Edits to a nanobody directed at a PadR family transcriptional regulator

The target is a DNA-binding transcriptional regulator of the PadR family, from Eubacteriales.

Target sequence: MSSINLIILGYLQNKEKSAYEMVKEFDSWNLSNWLKISDPSIYKNIIKLCDNGYLNSRTVKEGEMPEKTLYSMNEKGNTYFNELMEESSKHIGKVYFEFNAFFNNIEHLPEEKRKEYLKNFKNKIEERRAFVASRYNHEKQHNEITGSGFILLELYNEFYSVLQKWSEKVFDHYN

Starting nanobody, numbered sequentially rather than by an antibody scheme: QVQLQESGGGLVQPGGSLRLSCAASGTTLSINALGWYRQAPGKERELVASIYPKGILDYAESVEGRFTISRDNVKNTLYLQMNSLKPEDTAMYYCRDFDSQSWGQGTQVTVSS

Folding the sequences together gives this model.
């Protein structure tokens, strides 16, 4: 099920925006750090949602700016949003790590290289853990993001903490 | 009004090349998301190449490595360079401005086997 459609339909709740404005806003959220999305995928999904009747559109020209199309939610789109929310609540998806291939082959390395590369890996995990923990602690004290944004930040804080602990165990196992 | 006019289609032998052009008026292509679609007889239109703000490019798997989308901001023109053409590339080719939802009228590309 498309996470991109949920983001678009959720954003257009009580709003009317151009595709360009939506892409800029999603870039400002650093949304690609949280979901597998890209500018092409956002544009394609907005256009497809409109072509399939889930969004209304109207063309405007404001001053000297080029013509642009503004999109808004319609009743069919809202029904679809609710269906996607229900479906997403039932399916968490698969989790893949690119580093799985590294570990599948770790025993092909000479001992000295294995130690060096596991240390690199452990250090990179700790860097990410520290960054996320810093963001989590800041938002815990300042409460400057949405409730759902904080819930997701809390998830990643827990996740990288567990990953860091695991990376220590892996390092100890091979050393 | 946004108007798009394609040109550059024609008959070509397999392995040959064509360069399609899409001239625009009533909009500024330099800041728009744009795409080339094609429609073979009896098929739905499919997006084959697209260009987005900041110069991000995207291609359908069937044409990647053979087709190149580009734009000329001075001439306000979108291009599709098509190399290593195959009979299955035979279609009517359309340009589309995603920001205004405008379509061109199309240009025919025929690759004879």
């Amino acid at each position: 099920m498309s996470s991109i459609n949920l983001i678009i339909l959720g954003y257009l709740q009580n709003k009317e925006k151009s595709a360009y404005e939506m892409v800029k806003e999603f870039d400002s959220w650093n949304l690609s750090n949280w979901l597998k999305i890209s500018d092409p995928s956002i544009y394609k999904n907005i256009i497809k949602l409109c072509d399939n009747g889930y969004l209304n559109s109207r063309t405007v020209k404001e001053g000297e700016m080029p013509e642009k199309t503004l999109y808004s939610m319609n009743e069919k789109g809202n029904t679809y949003f609710n269906e996607l929310m229900e479906e997403s609540s039932k399916h968490i998806g698969k989790v893949y790590f690119e580093f799985n291939a590294f570990f599948n082959n770790i025993e092909h390395l000479p001992e000295e290289k294995r130690k060096e590369y596991l240390k690199n890996f452990k250090n990179k995990i700790e860097e990410r853990r520290a960054f996320v923990a810093s963001r989590y602690n800041h938002e815990k004290q300042h409460n400057e993001i949405t409730g759902s944004g904080f819930i997701l930040l809390e998830l990643y804080n827990e996740f990288y903490s567990v990953l860091q602990k695991w990376s220590e165990k892996v390092f100890d196992h091979y050393n | 009004q946004v108007q798009l006019q394609e040109s550059g289609g024609g008959l070509v032998q397999p392995g040959g090349s064509l360069r399609l052009s899409c001239a625009a008026s009533g909009t500024t292509l330099s800041i728009n998301a744009l795409g080339w679609y094609r429609q073979a007889p009896g098929k739905e239109r499919e997006l084959v190449a697209s260009i987005y703000p900041k110069g991000i490019l995207d291609y359908a798997e069937s044409v990647e490595g053979r087709f190149t989308i580009s734009r000329d901001n001075v001439k306000n023109t979108l291009y599709l360079q098509m190399n290593s053409l195959k009979p299955e590339d035979t279609a009517m080719y359309y340009c589309r401005d995603f920001d205004s939802q405008s379509w061109g009228q199309g240009t025919q590309v025929t690759v004879s086997s």

All structures and outcomes here are computed predictions, with nothing measured in the laboratory.

1. The binder bearing G26Y, Y52F, K54S and I56L is predicted to engage the target less tightly than the starting design, which remains the working design. Beforehand, binder G26 has no steady partner, while in CDR2, Y52 rests on target P40 and Y43, K54 forms a salt bridge with target D27, and I56 lies against target D39 and P40. The variant cannot be placed reliably. Losing the charge pair may contribute, but no edit is isolated.

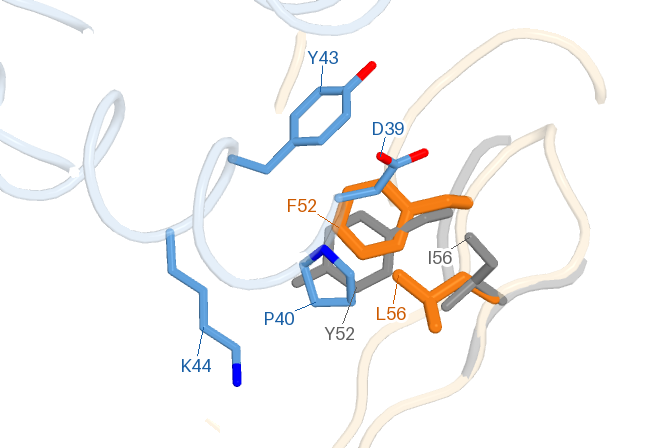
Y52F and I56L overlaid on the earlier pose (old side chains gray, new orange), with target D39, P40, Y43 and K44 (blue). In every panel, a dashed line is a polar contact in that particular model; a bond that most other predictions lack is treated as absent in the text.

2. In the T28I variant, the binder's predicted hold on the target is essentially unchanged. This CDR1 threonine only grazes P66 in a target loop, whereas isoleucine packs against it. The added nonpolar contact appears to count for little, and the edit is dropped.

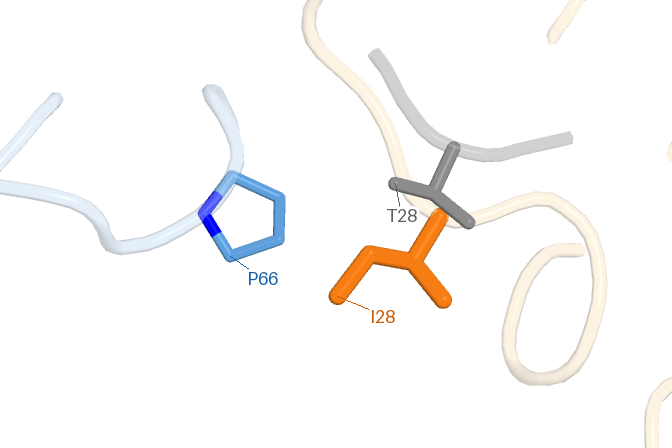
T28I beside target P66.

3. Q101L is predicted to render the binder more potent at binding than the working design, and is carried forward. The CDR3 glutamine lies against target T69 and hydrogen-bonds to target Y71. Leucine gives up that bond but packs against both residues and target I47, suggesting that this patch between helix and strand prefers nonpolar cover to a polar partner.

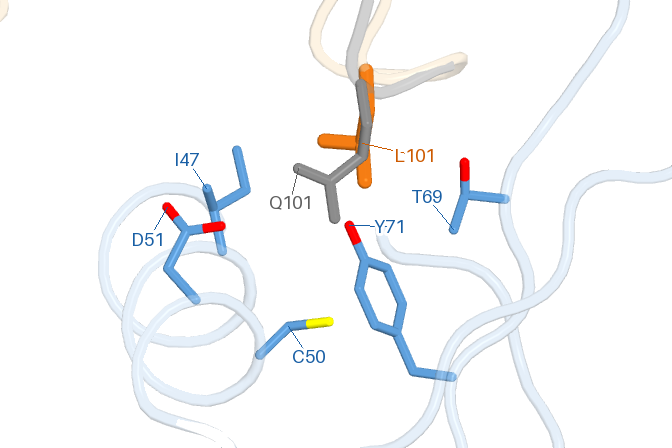
Q101L among target I47, T69 and Y71.

4. With P53L, D58T, R96H and D99S, the binder is expected to engage far less tightly than the working design, and the edits are discarded. Beforehand, binder P53 touches target Y20, binder D58 meets target P40 and pairs with target K44, and binder R96 only brushes target I47 and D51. Binder D99 shares a backbone hydrogen bond with target T69. No dependable complex emerges; losing the acid opposite target K44 is one possible cause.

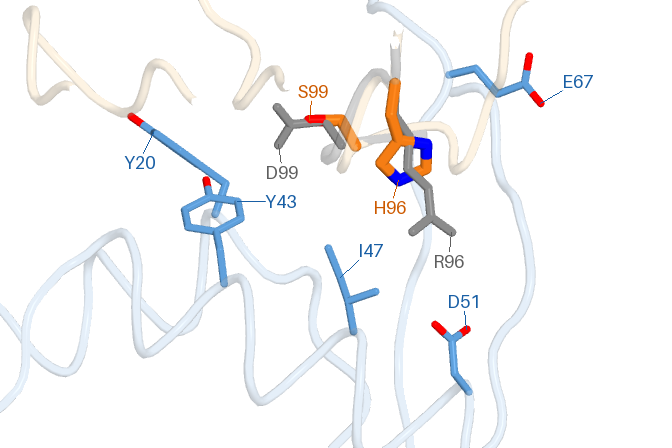
D99S and R96H overlaid on the earlier pose, near target Y20, Y43, I47 and D51.

5. In the L101P variant, the modelled hold is far weaker, so leucine stays. Its packing against target I47, T69 and Y71 gives way to an uncertain binding position. Proline probably cannot span this patch, and its ring may distort the neighboring CDR3 backbone, which bonds to target T69.

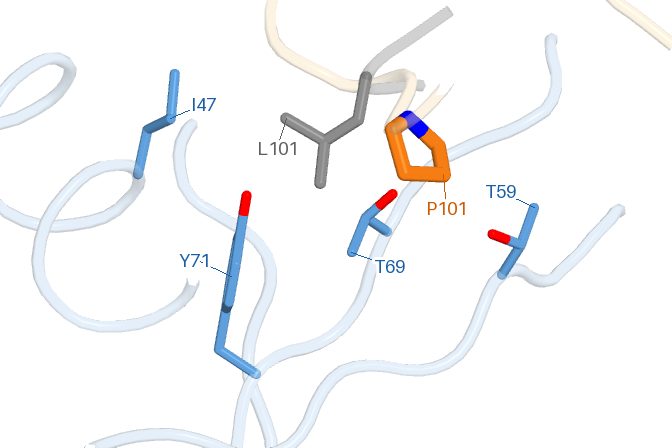
L101P overlaid on the earlier pose, with target I47, T69 and Y71.

6. L101W is predicted to leave the binder far less potent at binding, and is not kept. Tryptophan is hydrophobic too, yet the variant has no reliable placement. Its rigid double ring is plausibly too bulky for the space leucine occupies against target I47, T69 and Y71.

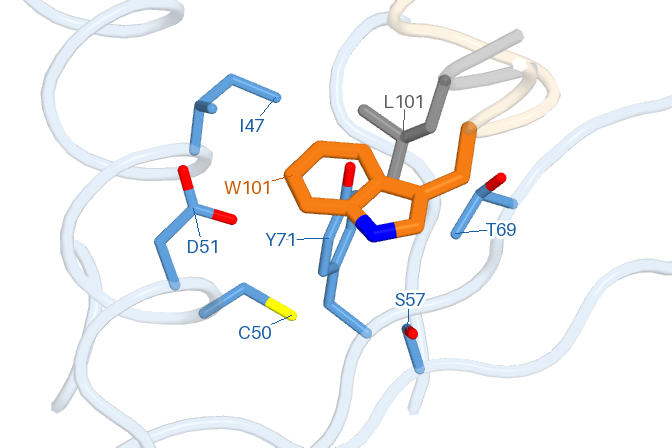
L101W among target I47, C50, D51, T69 and Y71.

7. The binder bearing K54Y, D58L, R96H and F98Y is computed to engage far less tightly than the working design, which stands. In that design, binder K54 pairs with target D27 and D39, and binder D58 with target K44. Binder F98 covers target Y43 and I47, while binder R96 makes only glancing contact. The variant's position is unresolved. Removing both CDR2 charges is a likely cost, though inseparable from the CDR3 edits.

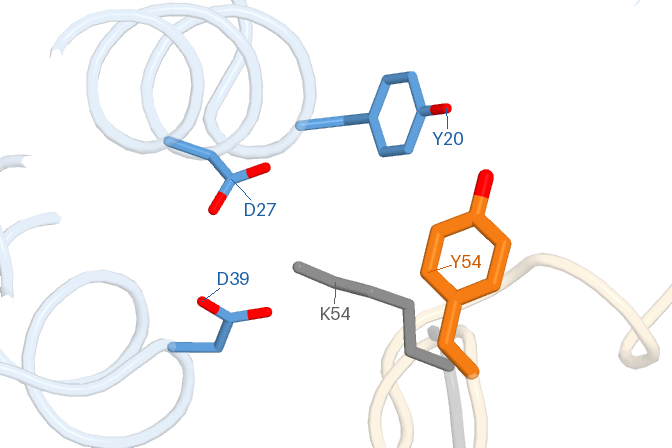
K54Y overlaid on the earlier pose, with target Y20, D27 and D39.

8. With Y52F, D99P, S100G and L101N, the predicted hold is far weaker, and none is retained. Binder Y52 ordinarily lies against target D39, P40 and Y43, while the backbones of binder D99 and S100 bond to target T69. Adjacent proline and glycine could reshape that segment, and asparagine puts a short polar group where leucine covers target I47. Without a trustworthy complex, these explanations remain conjecture.

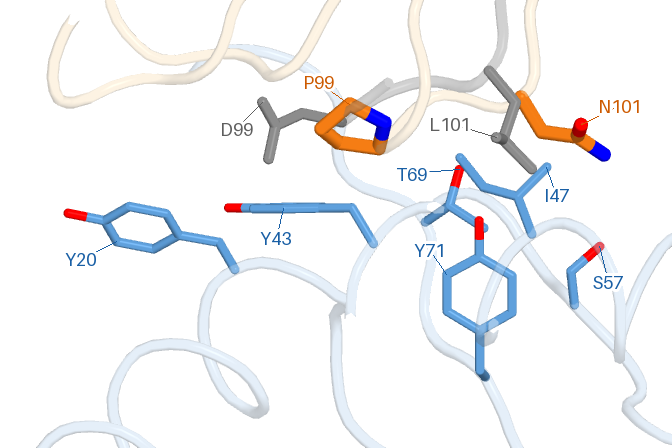
D99P and L101N with target Y43, I47, T69 and Y71.

9. T28K, A33G, S100T and L101Q together are expected to make the binder far less potent at binding, and are set aside. Beforehand, binder T28 skims target P66, binder A33 meets target Y43, and binder S100 contacts target E67 and T69. The variant has no clear placement. Restoring glutamine presumably forfeits leucine's packing, but the starting design tolerates it, so the other edits probably contribute.

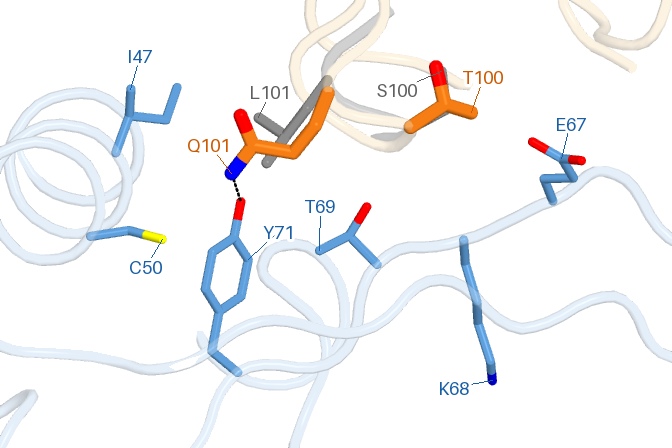
L101Q and S100T with target I47, E67, T69 and Y71.

10. The binder bearing Y52Q is predicted to engage far less tightly, so tyrosine stays. Tyrosine lies against D39, P40 and Y43 on a target helix, whereas the glutamine variant cannot be positioned with confidence. A flexible amide seems a poor substitute for a broad aromatic face against the target's proline and tyrosine rings.

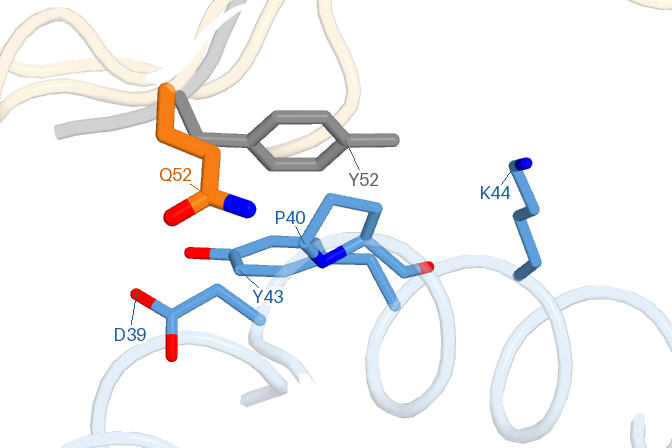
Y52Q overlaid on the earlier pose, with target D39, P40 and Y43.

11. In the F98L variant, the computed hold is stronger, and the edit joins the working design. Both side chains pack against target Y43 and I47, but with leucine present, neighboring binder D99 gains packing and a hydrogen bond with target Y43. The smaller residue may preserve nonpolar contact while letting CDR3 settle more closely.

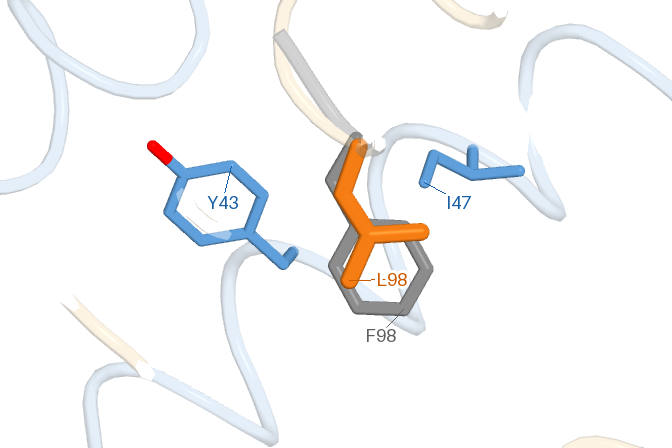
F98L beside target Y43 and I47.

12. S100P is predicted to render the binder far less potent at binding, and is discarded. Proline keeps serine's backbone hydrogen bond to target T69 but loses its packing against target E67. Binder Y52 also leaves target D39, and target Y43 loses both its contact with binder L98 and its hydrogen bond to binder D99. These scattered losses suggest that constraining the backbone shifts the wider interface.

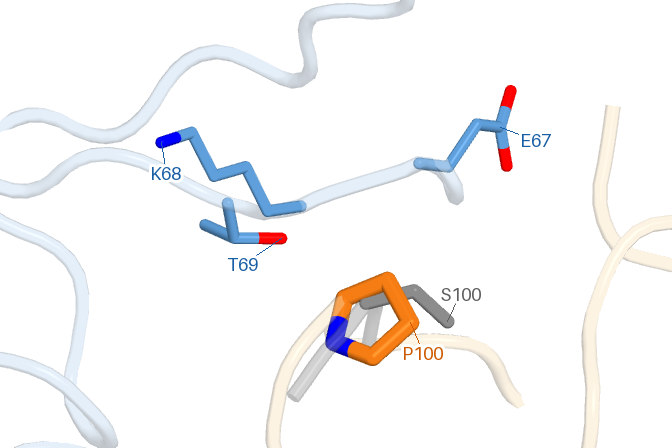
S100P beside target E67, K68 and T69.

13. Carrying Y52I, K54D, S100E and L101T, the binder is expected to engage far less tightly than the working design, which is retained. No reliable arrangement is found, but charge repulsion is plausible: K54D puts an acid where lysine pairs with target D27 and D39, and S100E puts another beside target E67. The other edits remove the ring lying on target P40 and shorten the side chain reaching target Y71.

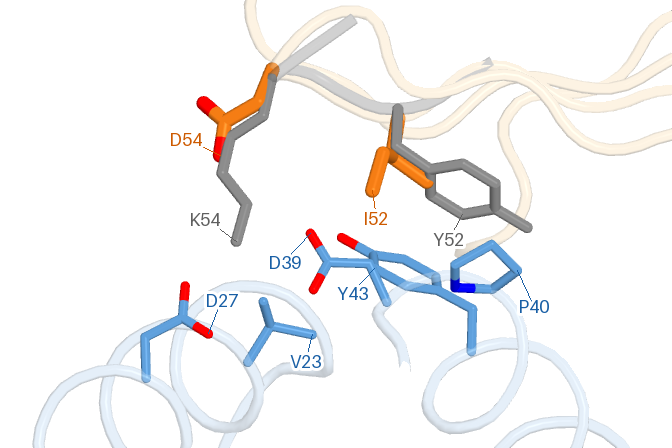
Y52I and K54D overlaid on the earlier pose, with target D27, D39, P40 and Y43.

14. With T27S, N32V, P53R and D99E, the predicted hold is stronger, and all four edits are carried forward. Binder S27, like threonine, only skirts the target loop around P66, while V32 trades a faint touch on that proline for packing against target Y20. Binder R53 keeps proline's contact with target Y20, reaches target V23 and forms salt bridges with target D27 and D39. Binder E99 preserves the hydrogen bonds to target Y43 and T69, adds others to target S18 and the Y20 backbone, and packs against target Y20 and K68. Meanwhile, binder K54 and I56 lose target D39, and binder L98 loses target Y43. The longer reach of arginine and glutamate may outweigh these losses, although no single edit can be credited.

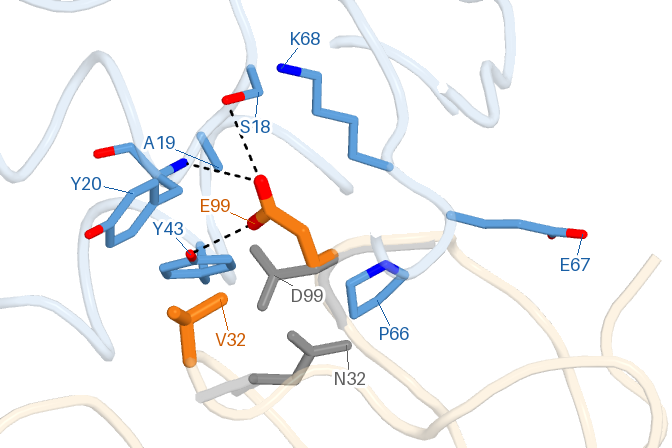
D99E and N32V with target S18, Y20, Y43 and K68.

15. L101V is predicted to make the binder less potent at binding than the working design, and is dropped. Valine still touches target I47 and T69 but, unlike leucine, misses target Y71. Being one carbon shorter, it apparently leaves part of the patch uncovered.

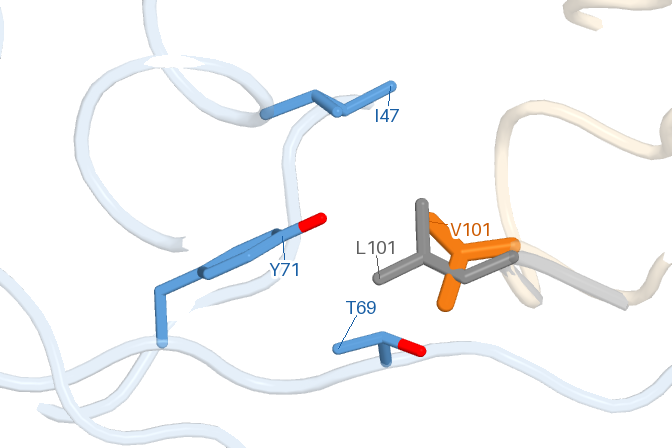
L101V beside target I47, T69 and Y71.

16. In the A33V variant, the modelled hold is far weaker, so alanine remains. Its methyl group in CDR1 sits against target Y43, and the valine variant yields no dependable complex. There may simply be no room for a branched side chain.

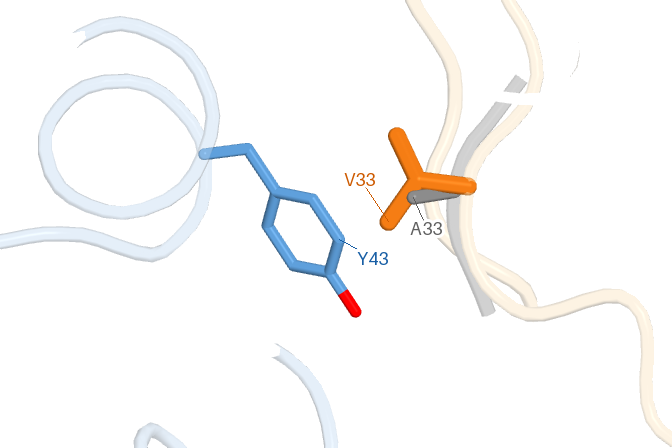
A33V overlaid on the earlier pose, beside target Y43.

The best design is that of trial 14, which carries T27S, N32V, P53R, F98L, D99E and Q101L. Its interface is modelled with confidence, and it is predicted to bind far better than the starting nanobody.

Final sequence: QVQLQESGGGLVQPGGSLRLSCAASGSTLSIVALGWYRQAPGKERELVASIYRKGILDYAESVEGRFTISRDNVKNTLYLQMNSLKPEDTAMYYCRDLESLSWGQGTQVTVSS

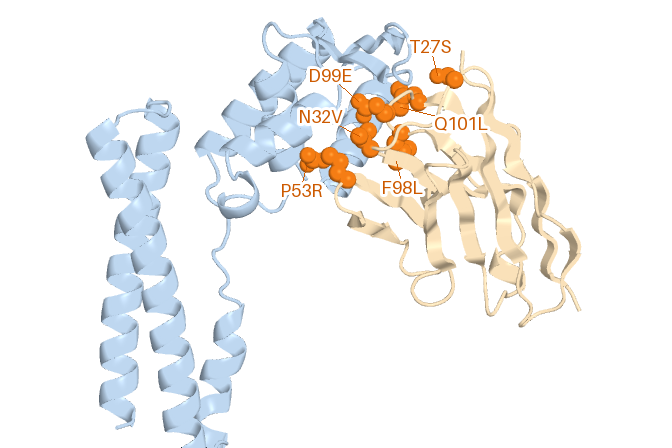
The final complex, with the target pale blue, the binder pale orange and side chains that differ from the start as orange spheres.

Against this target, the predictions favor nonpolar side chains of closely matched size. Leucine at binder position 101 spans target I47, T69 and Y71, and outperforms glutamine, valine, proline and tryptophan. Leucine is also preferred to phenylalanine at binder position 98. Around target P40 and Y43, the favored binder residues are an aromatic tyrosine at 52 and a small alanine at 33.

The predictions also favor complementary polar groups, although this evidence comes from combined edits: basic residues at binder positions 53 and 54 facing the acidic patch of target D27 and D39, an acid at 58 facing target K44, and glutamate at 99 reaching target S18, Y20 and Y43. The backbone of binder positions 99 and 100 appears to anchor CDR3 to target T69. The changes to avoid, by these predictions, are proline at binder position 100 or 101, added bulk at 33 or 101, glutamine at 52 and, more tentatively, acids beside the target's own acidic residues.